# Antibody swaps against an Actinoplanes sigma 70 region 4 protein

The target is an RNA polymerase sigma factor 70 region 4 type 2 domain-containing protein from Actinoplanes.

Target sequence (residues written without a prefix): MEDPSAEVAAALNQPTRAEQAKALAEVLNQIPSFAAYVRSLRQDVVRRMHEDDDMSWAEIGDAIGQHRTRAAQIARGVAGGSKKKNPPPE

Starting antibody Fv (heavy chain H: and light chain L:, each numbered sequentially): VH: QVQLVESGGGVVQPGGSLRLSCAASGFDLSKYFMHWVRQVPGKGLEWVAIILFGGGLTYYADSVQGRFTISRDNSKKTLFLRMNSLRAEDTAVYYCAKFNLFNLRLEYWGQGTLVTVSS VL: DIQMTQSPSTLSASVGDRVTITCRASQGIDEILAWYQQKPGKAPKLLIYKASSLQSGVPSRFSGSGSGTEFTLTITSLQPEDFATYYCQQLLPRATFGQGTKVEIK

Backbone model:
Amino acid sequence: MEDPSAEVAAALNQPTRAEQAKALAEVLNQIPSFAAYVRSLRQDVVRRMHEDDDMSWAEIGDAIGQHRTRAAQIARGVAGGSKKKNPPPE
Amino acid sequence: QVQLVESGGGVVQPGGSLRLSCAASGFDLSKYFMHWVRQVPGKGLEWVAIILFGGGLTYYADSVQGRFTISRDNSKKTLFLRMNSLRAEDTAVYYCAKFNLFNLRLEYWGQGTLVTVSS
Amino acid sequence: DIQMTQSPSTLSASVGDRVTITCRASQGIDEILAWYQQKPGKAPKLLIYKASSLQSGVPSRFSGSGSGTEFTLTITSLQPEDFATYYCQQLLPRATFGQGTKVEIK
Repeated sequence: MEDPSAEVAAALNQPTRAEQAKALAEVLNQIPSFAAYVRSLRQDVVRRMHEDDDMSWAEIGDAIGQHRTRAAQIARGVAGGSKKKNPPPE
Repeated sequence: QVQLVESGGGVVQPGGSLRLSCAASGFDLSKYFMHWVRQVPGKGLEWVAIILFGGGLTYYADSVQGRFTISRDNSKKTLFLRMNSLRAEDTAVYYCAKFNLFNLRLEYWGQGTLVTVSS
Repeated sequence: DIQMTQSPSTLSASVGDRVTITCRASQGIDEILAWYQQKPGKAPKLLIYKASSLQSGVPSRFSGSGSGTEFTLTITSLQPEDFATYYCQQLLPRATFGQGTKVEIK
């Protein structure tokens, strides 16, 4: 993992407040794509728990601190709070 | 300065095995995701595998799943690709690359090592 | 997995031309797309990451745009050193590359 703290520190080390604000905005602009990537990794891990480790959605939910329905949604890539669009198999 | 150097390529018969090495310098290998990418001579790039730091999560391309194993030895600052059950279609130049997780990019590449699988 | 389709496969151009290469993803990948340049016998070189962010040290004549499923790489005044093969790449989470676009001298 790159060091996000180092990027923030470099931004705050710019010579003017205008340059600091611009550099911090550029750090913030990277967060949505990073979050999408981390969500895709979580999706894959949860899928492997079910497919490779033979865990039920209830067992996965207990392991990750989520309801079993949410665990199945994560494995399919469904955003949280969605209606029961693709309910998990039991 | 970041530097990646692949080695271990060579000529091998179908069904054989090879282990590629990627010597890393200029950064702490234990803190970064690493990729292997290959290129059949005269053809395009094909991603092969990724290893994530820490927990050992790995991904493989479908074409190599079950035959190739990505690993690393952080104390020796070396990334590995163990290739078993080699086929003619595995003939390629193999690159290792350092992944920038925060910015989602492969910014440093080695110069590659050639693997030839021939009868 | 997500397929990446580049067009054209080969492009003939002259120095000074404006060149546009496109890349289509088989499903949405947000902005998680990179462009690479590769010259014969060399490793790929990163040009653009996150669809439109220019890598440090890359000339400003290179630009990228797009999101979701459709992306473009543009070179606004082709130089002799730009004759190369260009690849797009997505990362959700298993990387896939486009098949490449070779830019040749006309």

Every structure and outcome here comes from a computational prediction, not from an assay.

## Tryptophan in place of H:Phe53, arginine in place of H:Tyr59, aspartate in place of H:Asn103, isoleucine in place of H:Leu104

Versus the starting design, this mutant is predicted to bind worse. Originally, H:Phe53 rests on Met1, H:Leu104 on Ser33 and Tyr37, and H:Tyr59 on Leu41, Asp44 and Arg48, with a hydrogen bond to Asp44. The mutant has no reliable pose, so I can only suspect charge repulsion: H:Arg59 could face Arg48, and H:Asp103 could face Glu7. The starting design remains the current lead.

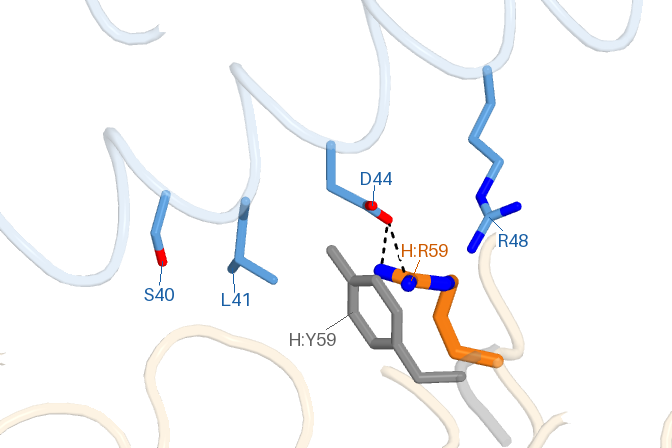
Arginine in place of H:Tyr59 near Leu41, Asp44 and Arg48, with the old side chain gray, the new one orange and target residues blue. Dashes in these pictures mark polar contacts in a single prediction; the text goes by what most predictions agree on, which may be fewer bonds.

## Phenylalanine in place of H:Tyr32, threonine in place of L:Leu92

After these swaps, predicted affinity is about the same. The CDR-H1 ring lies against Glu2 with or without its hydroxyl, and L:92 in CDR-L3 only grazes the target either way. Neither swap is kept.

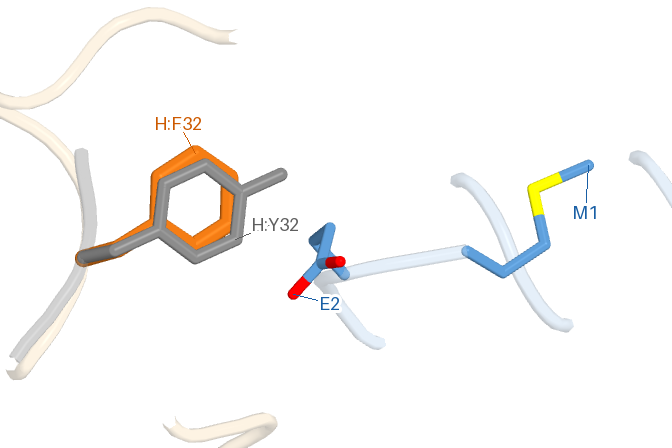
Phenylalanine in place of H:Tyr32, with Met1 and Glu2.

## Isoleucine in place of H:Leu57, methionine in place of H:Tyr59, alanine in place of H:Phe99, isoleucine in place of H:Leu101

If these swaps were made, predicted binding would probably be little changed. The pose shifts, though. H:Ile57 and H:Ala99 make no steady contact, H:Met59 holds only Leu41, and H:101 moves from Met1, Phe34 and Tyr37 to Pro4 and Glu7. New hydrogen bonds from CDR-H3 to Gln30 and Tyr37 may offset the losses, including H:Lys98's salt bridge to Glu2. The current lead stays.

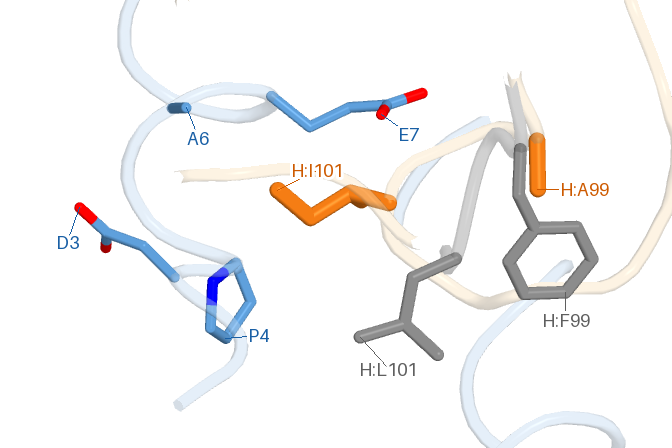
Isoleucine in place of H:Leu101 and alanine in place of H:Phe99 near Pro4 and Glu7, with the old binder laid onto the new pose.

## Histidine in place of H:Asn100, arginine in place of H:Asn103

Benchmarked against the current lead, this mutant ranks far higher for predicted binding. In CDR-H3, H:Asn100 leans on Glu2, while H:Asn103 only brushes Glu7 and Gln30. Now H:His100 hydrogen-bonds to Glu7, and H:Arg103 forms a salt bridge with it while lying along Gln30. The intervening H:Phe102 also gains a backbone hydrogen bond to Gln30.

Giving a neglected carboxylate two partners probably explains the gain, although their shares can't be separated. This becomes the current lead.

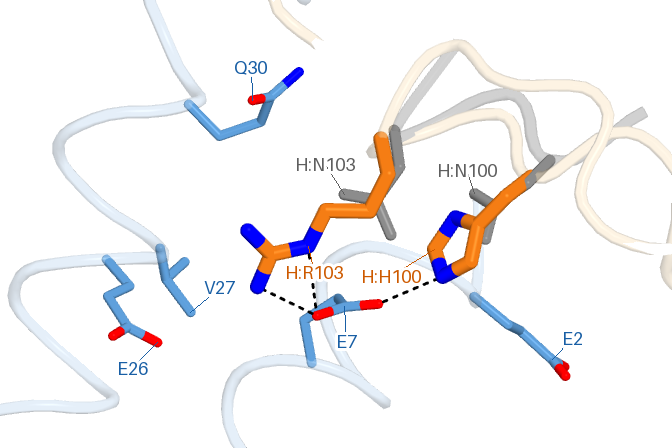
Arginine in place of H:Asn103 and histidine in place of H:Asn100, with Glu2, Glu7 and Gln30.

## Leucine in place of H:Phe102, glycine in place of H:Arg103

Predicted binding under these swaps is greatly impaired. H:Phe102 sits among Pro4, Glu7, Val27, Gln30, Ile31 and Phe34, a largely hydrophobic patch suited to a broad ring. Leucine loses Pro4, Val27 and Ile31. Glycine makes a backbone hydrogen bond to Gln30 but gives up the Glu7 salt bridge. Either loss could matter, and both swaps are dropped.

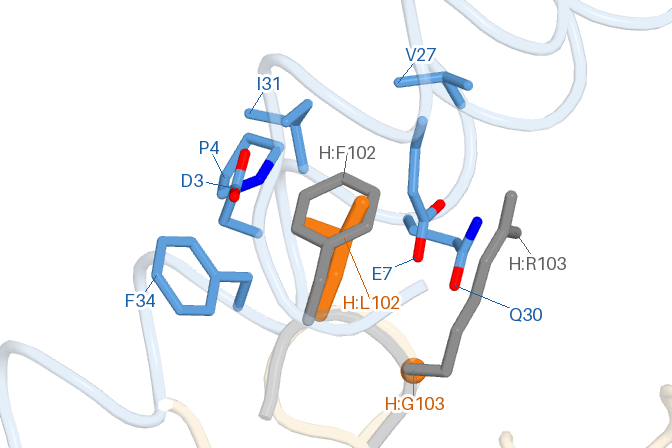
Leucine in place of H:Phe102 and glycine in place of H:Arg103, with Pro4, Glu7, Val27, Gln30, Ile31 and Phe34.

## Glycine in place of L:Asp30, proline in place of L:Ile32

Versus the current lead, this mutant is predicted to bind worse. L:Asp30 skims Ala36 and L:Ile32 rests on Ser33, whereas neither replacement holds a contact. Glycine and proline may also reshape CDR-L1. Neither carries forward.

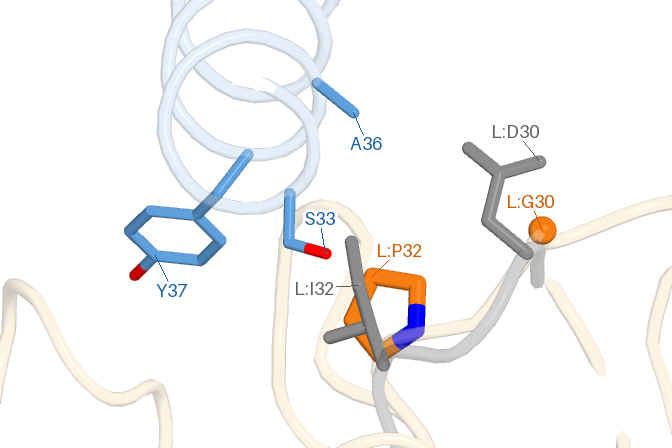
Proline in place of L:Ile32 and glycine in place of L:Asp30, with Ser33, Ala36 and Tyr37.

## Valine in place of H:Phe99, arginine in place of L:Lys50

After these swaps, predicted affinity is lower. In CDR-L2, lysine hydrogen-bonds to the Asn29 backbone, whereas arginine reaches Glu26 for a salt bridge and hydrogen-bonds to Gln30. Meanwhile, valine loses H:Phe99's contact with Tyr37. That may be the cost, though alanine was tolerated there in a shifted pose. The current lead stays.

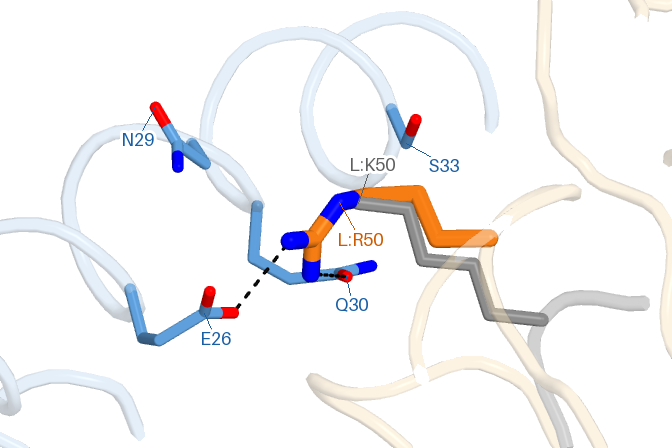
Arginine in place of L:Lys50, with Glu26, Asn29 and Gln30.

## Phenylalanine in place of H:Tyr32, leucine in place of H:Phe102, leucine in place of L:Ile32, tyrosine in place of L:Arg94

If these swaps were made, predicted binding would probably be badly compromised. Three add contacts: H:Phe32 with Met1 and Glu2, L:Leu32 with Ala36 and Tyr37, and L:Tyr94 with Asp44, while also removing a positive charge near Arg48. But H:Leu102 again misses Pro4, Val27 and Ile31. With H:Arg103 intact this time, the missing ring is my main suspect. Nothing is kept.

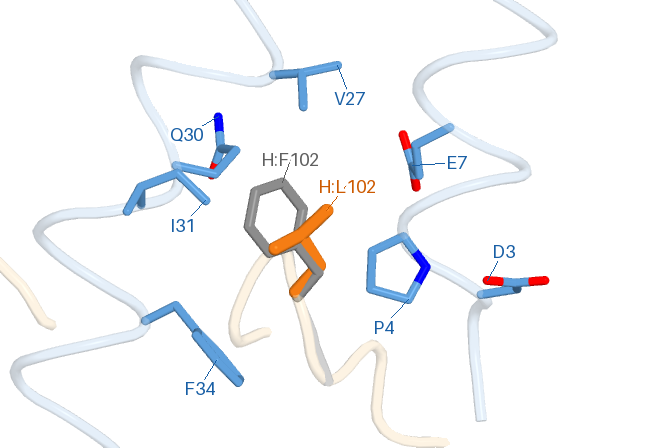
Leucine in place of H:Phe102, with Pro4, Val27, Ile31 and Phe34.

## Histidine in place of H:Ile50, asparagine in place of L:Leu92

Benchmarked against the current lead, this mutant ranks about equally for predicted binding. H:50 in CDR-H2 hardly reaches Tyr37 in either form. L:Leu92 lies against Ala36 and Ser40, and asparagine exchanges the Ala36 contact for a hydrogen bond to Ser40, apparently an even trade. The current lead stays.

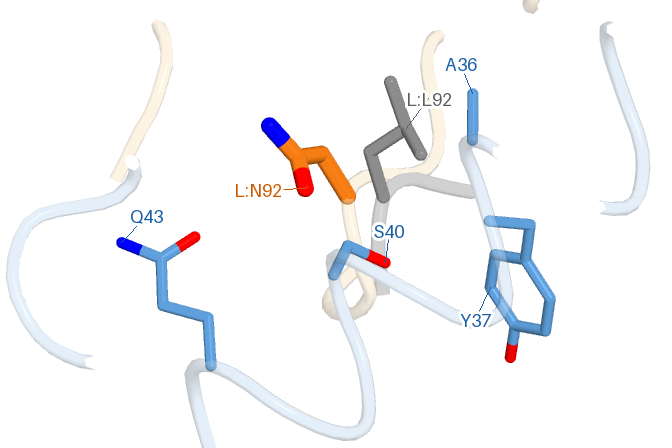
Asparagine in place of L:Leu92, with Ala36, Tyr37 and Ser40.

## Leucine in place of H:Lys31, phenylalanine in place of H:Tyr59, threonine in place of H:Phe99, valine in place of L:Ile32

Predicted binding under these swaps is greatly impaired. In the current lead, H:Lys31 grazes Glu2, H:Tyr59 meets Arg48, H:Phe99 meets Tyr37 and L:Ile32 meets Ser33. Shrinking the last two could loosen the grip on that helix, but without a trustworthy pose the cause is unresolved. All four are dropped.

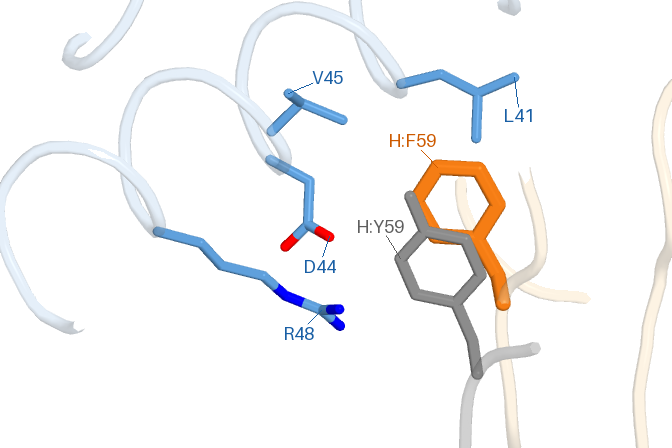
Phenylalanine in place of H:Tyr59, with Leu41, Asp44 and Arg48.

## Phenylalanine in place of L:Leu92, leucine in place of L:Pro93

Versus the current lead, this mutant is predicted to bind better. L:92 moves from Ala36 and Ser40 to Tyr37 and Ser40, while L:93 gives up Ser40 and keeps Leu41. H:Phe33 also picks up Tyr37, although L:Leu91 lets go of it. Ring against ring and leucine against leucine plausibly give CDR-L3 a better hydrophobic fit. This is now the current lead.

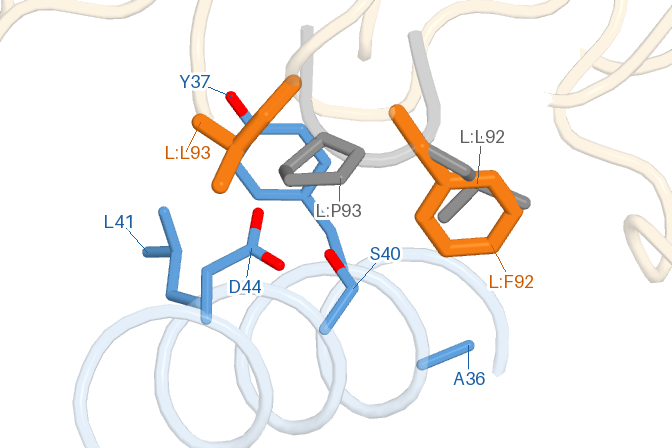
Leucine in place of L:Pro93 and phenylalanine in place of L:Leu92, with Tyr37, Ser40 and Leu41.

## Arginine in place of H:Lys31, alanine in place of H:Leu101, tyrosine in place of H:Leu104, alanine in place of L:Lys50

After these swaps, predicted affinity is much lower. Beforehand, H:Lys31 has no steady partner, H:Leu101 covers Phe34 and Tyr37, H:Leu104 covers Ser33 and Tyr37, and L:Lys50 engages Asn29 and Ser33. The alanines might leave gaps and tyrosine might crowd the helix, but no dependable pose emerges to check this. None is kept.

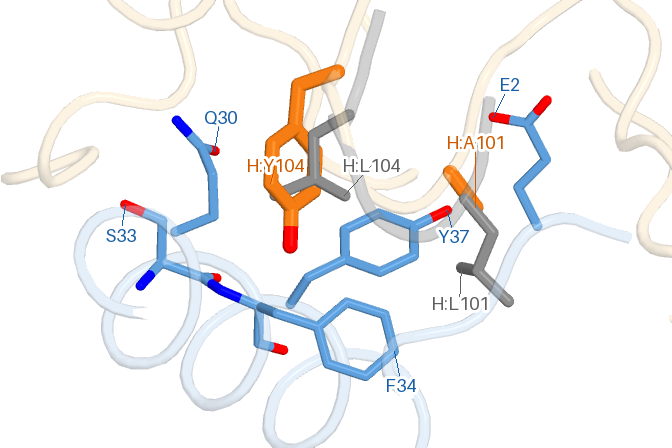
Tyrosine in place of H:Leu104 and alanine in place of H:Leu101, with Ser33, Phe34 and Tyr37.

## Valine in place of H:Leu104, asparagine in place of L:Glu31, serine in place of L:Lys50, tyrosine in place of L:Arg94

If these swaps were made, predicted binding would probably be improved. Valine keeps Tyr37 but withdraws from Ser33. L:Asn31 hydrogen-bonds to Ser33, which glutamate only brushed, and L:Ser50 replaces lysine's bond to Asn29 with bonds to Gln30 and Ser33. L:94 has no steady contact either way.

Short, neutral polar groups seem to suit this stretch of helix, though no single swap can take the credit. All four enter the current lead.

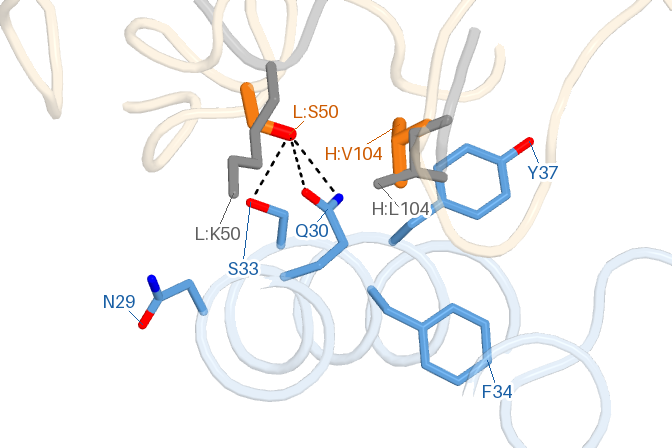
Valine in place of H:Leu104 and serine in place of L:Lys50, with Gln30, Ser33 and Tyr37.

## Asparagine in place of H:His100, leucine in place of H:Arg103, lysine in place of H:Arg105, leucine in place of L:Phe92

Benchmarked against the current lead, this mutant ranks far lower for predicted binding. H:Asn100 keeps Glu2 and H:Leu103 keeps Gln30, but both bonds to Glu7 vanish, as do the backbone hydrogen bonds to Gln30. L:Leu92 loses Tyr37, while H:105 stays off the target. This supports Glu7 as an anchor, and the current lead stays.

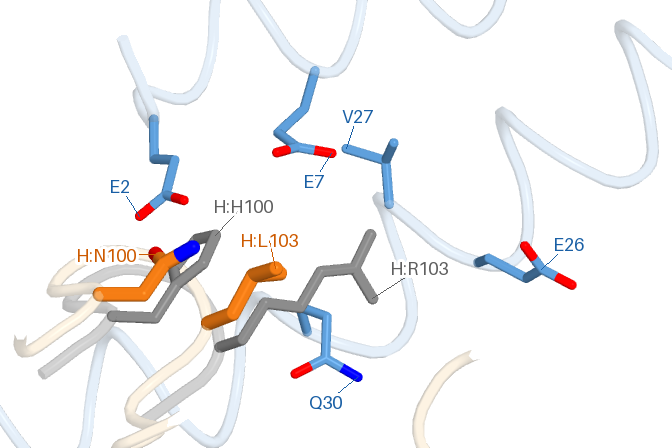
Leucine in place of H:Arg103 and asparagine in place of H:His100, with Glu2, Glu7 and Gln30.

## Asparagine in place of L:Tyr49, tyrosine in place of L:Phe92

Predicted binding under these swaps is impaired. Framework residue L:49 loses its faint touch on Gln30. L:Tyr92 gains a backbone hydrogen bond to Ser40 but leaves Tyr37, so the hydroxyl may displace the ring. Neither swap is kept.

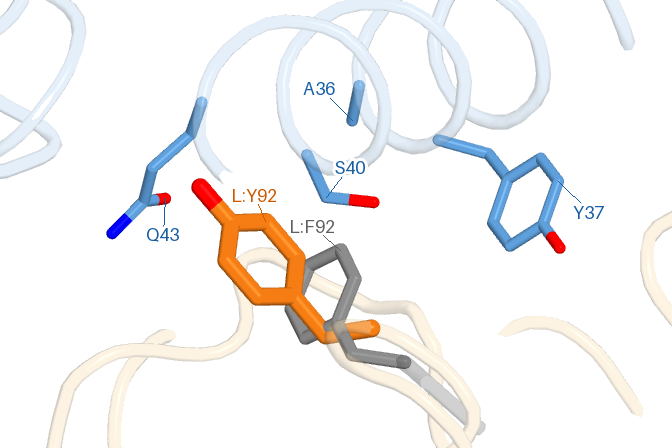
Tyrosine in place of L:Phe92, with Tyr37 and Ser40.

## Tyrosine in place of H:Phe102, glutamate in place of L:Asp30, aspartate in place of L:Ser50, phenylalanine in place of L:Leu93

Versus the current lead, this mutant is predicted to bind far worse. L:Glu30 adds a salt bridge to Arg39, L:Asp50 retains serine's partners, and L:Phe93 adds Ser40, though L:Phe92 loses Tyr37. H:Tyr102 hydrogen-bonds to the Val27 backbone but loses Ile31 and the backbone bond to Gln30. The contacts alone don't explain so large a drop, but burying a hydroxyl or a charge could be costly. The current lead stays.

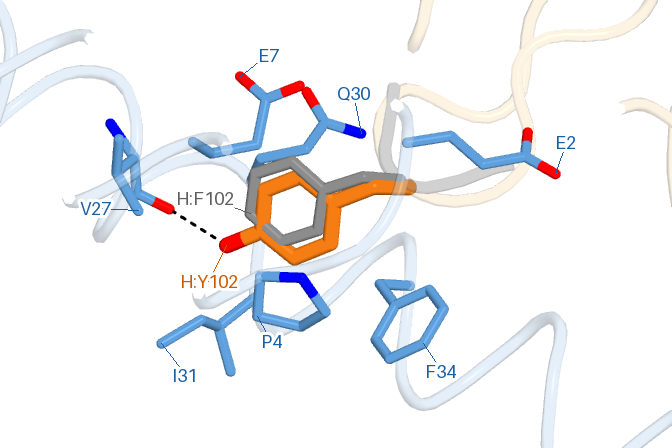
Tyrosine in place of H:Phe102, with Val27, Gln30, Ile31 and Phe34.

## The final design and what the predictions favor

The best design carries H:His100, H:Arg103, H:Val104, L:Asn31, L:Ser50, L:Phe92, L:Leu93 and L:Tyr94. It is predicted to bind far better than the start, with a confidently modelled interface.

Final sequences: VH: QVQLVESGGGVVQPGGSLRLSCAASGFDLSKYFMHWVRQVPGKGLEWVAIILFGGGLTYYADSVQGRFTISRDNSKKTLFLRMNSLRAEDTAVYYCAKFHLFRVRLEYWGQGTLVTVSS VL: DIQMTQSPSTLSASVGDRVTITCRASQGIDNILAWYQQKPGKAPKLLIYSASSLQSGVPSRFSGSGSGTEFTLTITSLQPEDFATYYCQQLFLYATFGQGTKVEIK

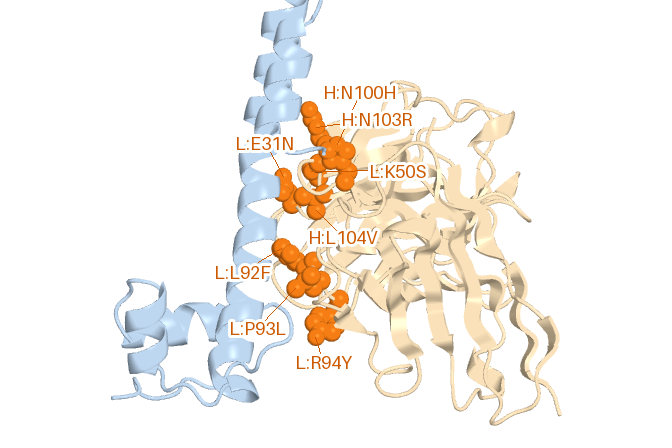
The final complex, with the target pale blue, the binder pale orange and side chains that differ from the start as orange spheres.

Every swap came with others, so individual preferences are inferences. The predictions most clearly favor a CDR-H3 with phenylalanine at H:102 against Pro4, Val27, Ile31 and Phe34, flanked by a hydrogen-bonding histidine at H:100 and a positive arginine at H:103, both addressing Glu7.

Tyr37 appears to want hydrophobic cover, supplied by H:Phe33, H:Phe99, H:Leu101, H:Val104 and L:Phe92, with L:Leu93 on nearby Leu41. Gln30 and Ser33 suit short, neutral polar residues at L:31 and L:50. At the edges, H:Lys98 pairs with Glu2 and H:Tyr59 hydrogen-bonds to Asp44.

The predictions argue against leucine or tyrosine at H:102, removing the partners of Glu7, and glycine plus proline in CDR-L1. They also discourage chasing peripheral salt bridges at the expense of central packing, since mutants reaching Glu26 or Arg39 still rank lower.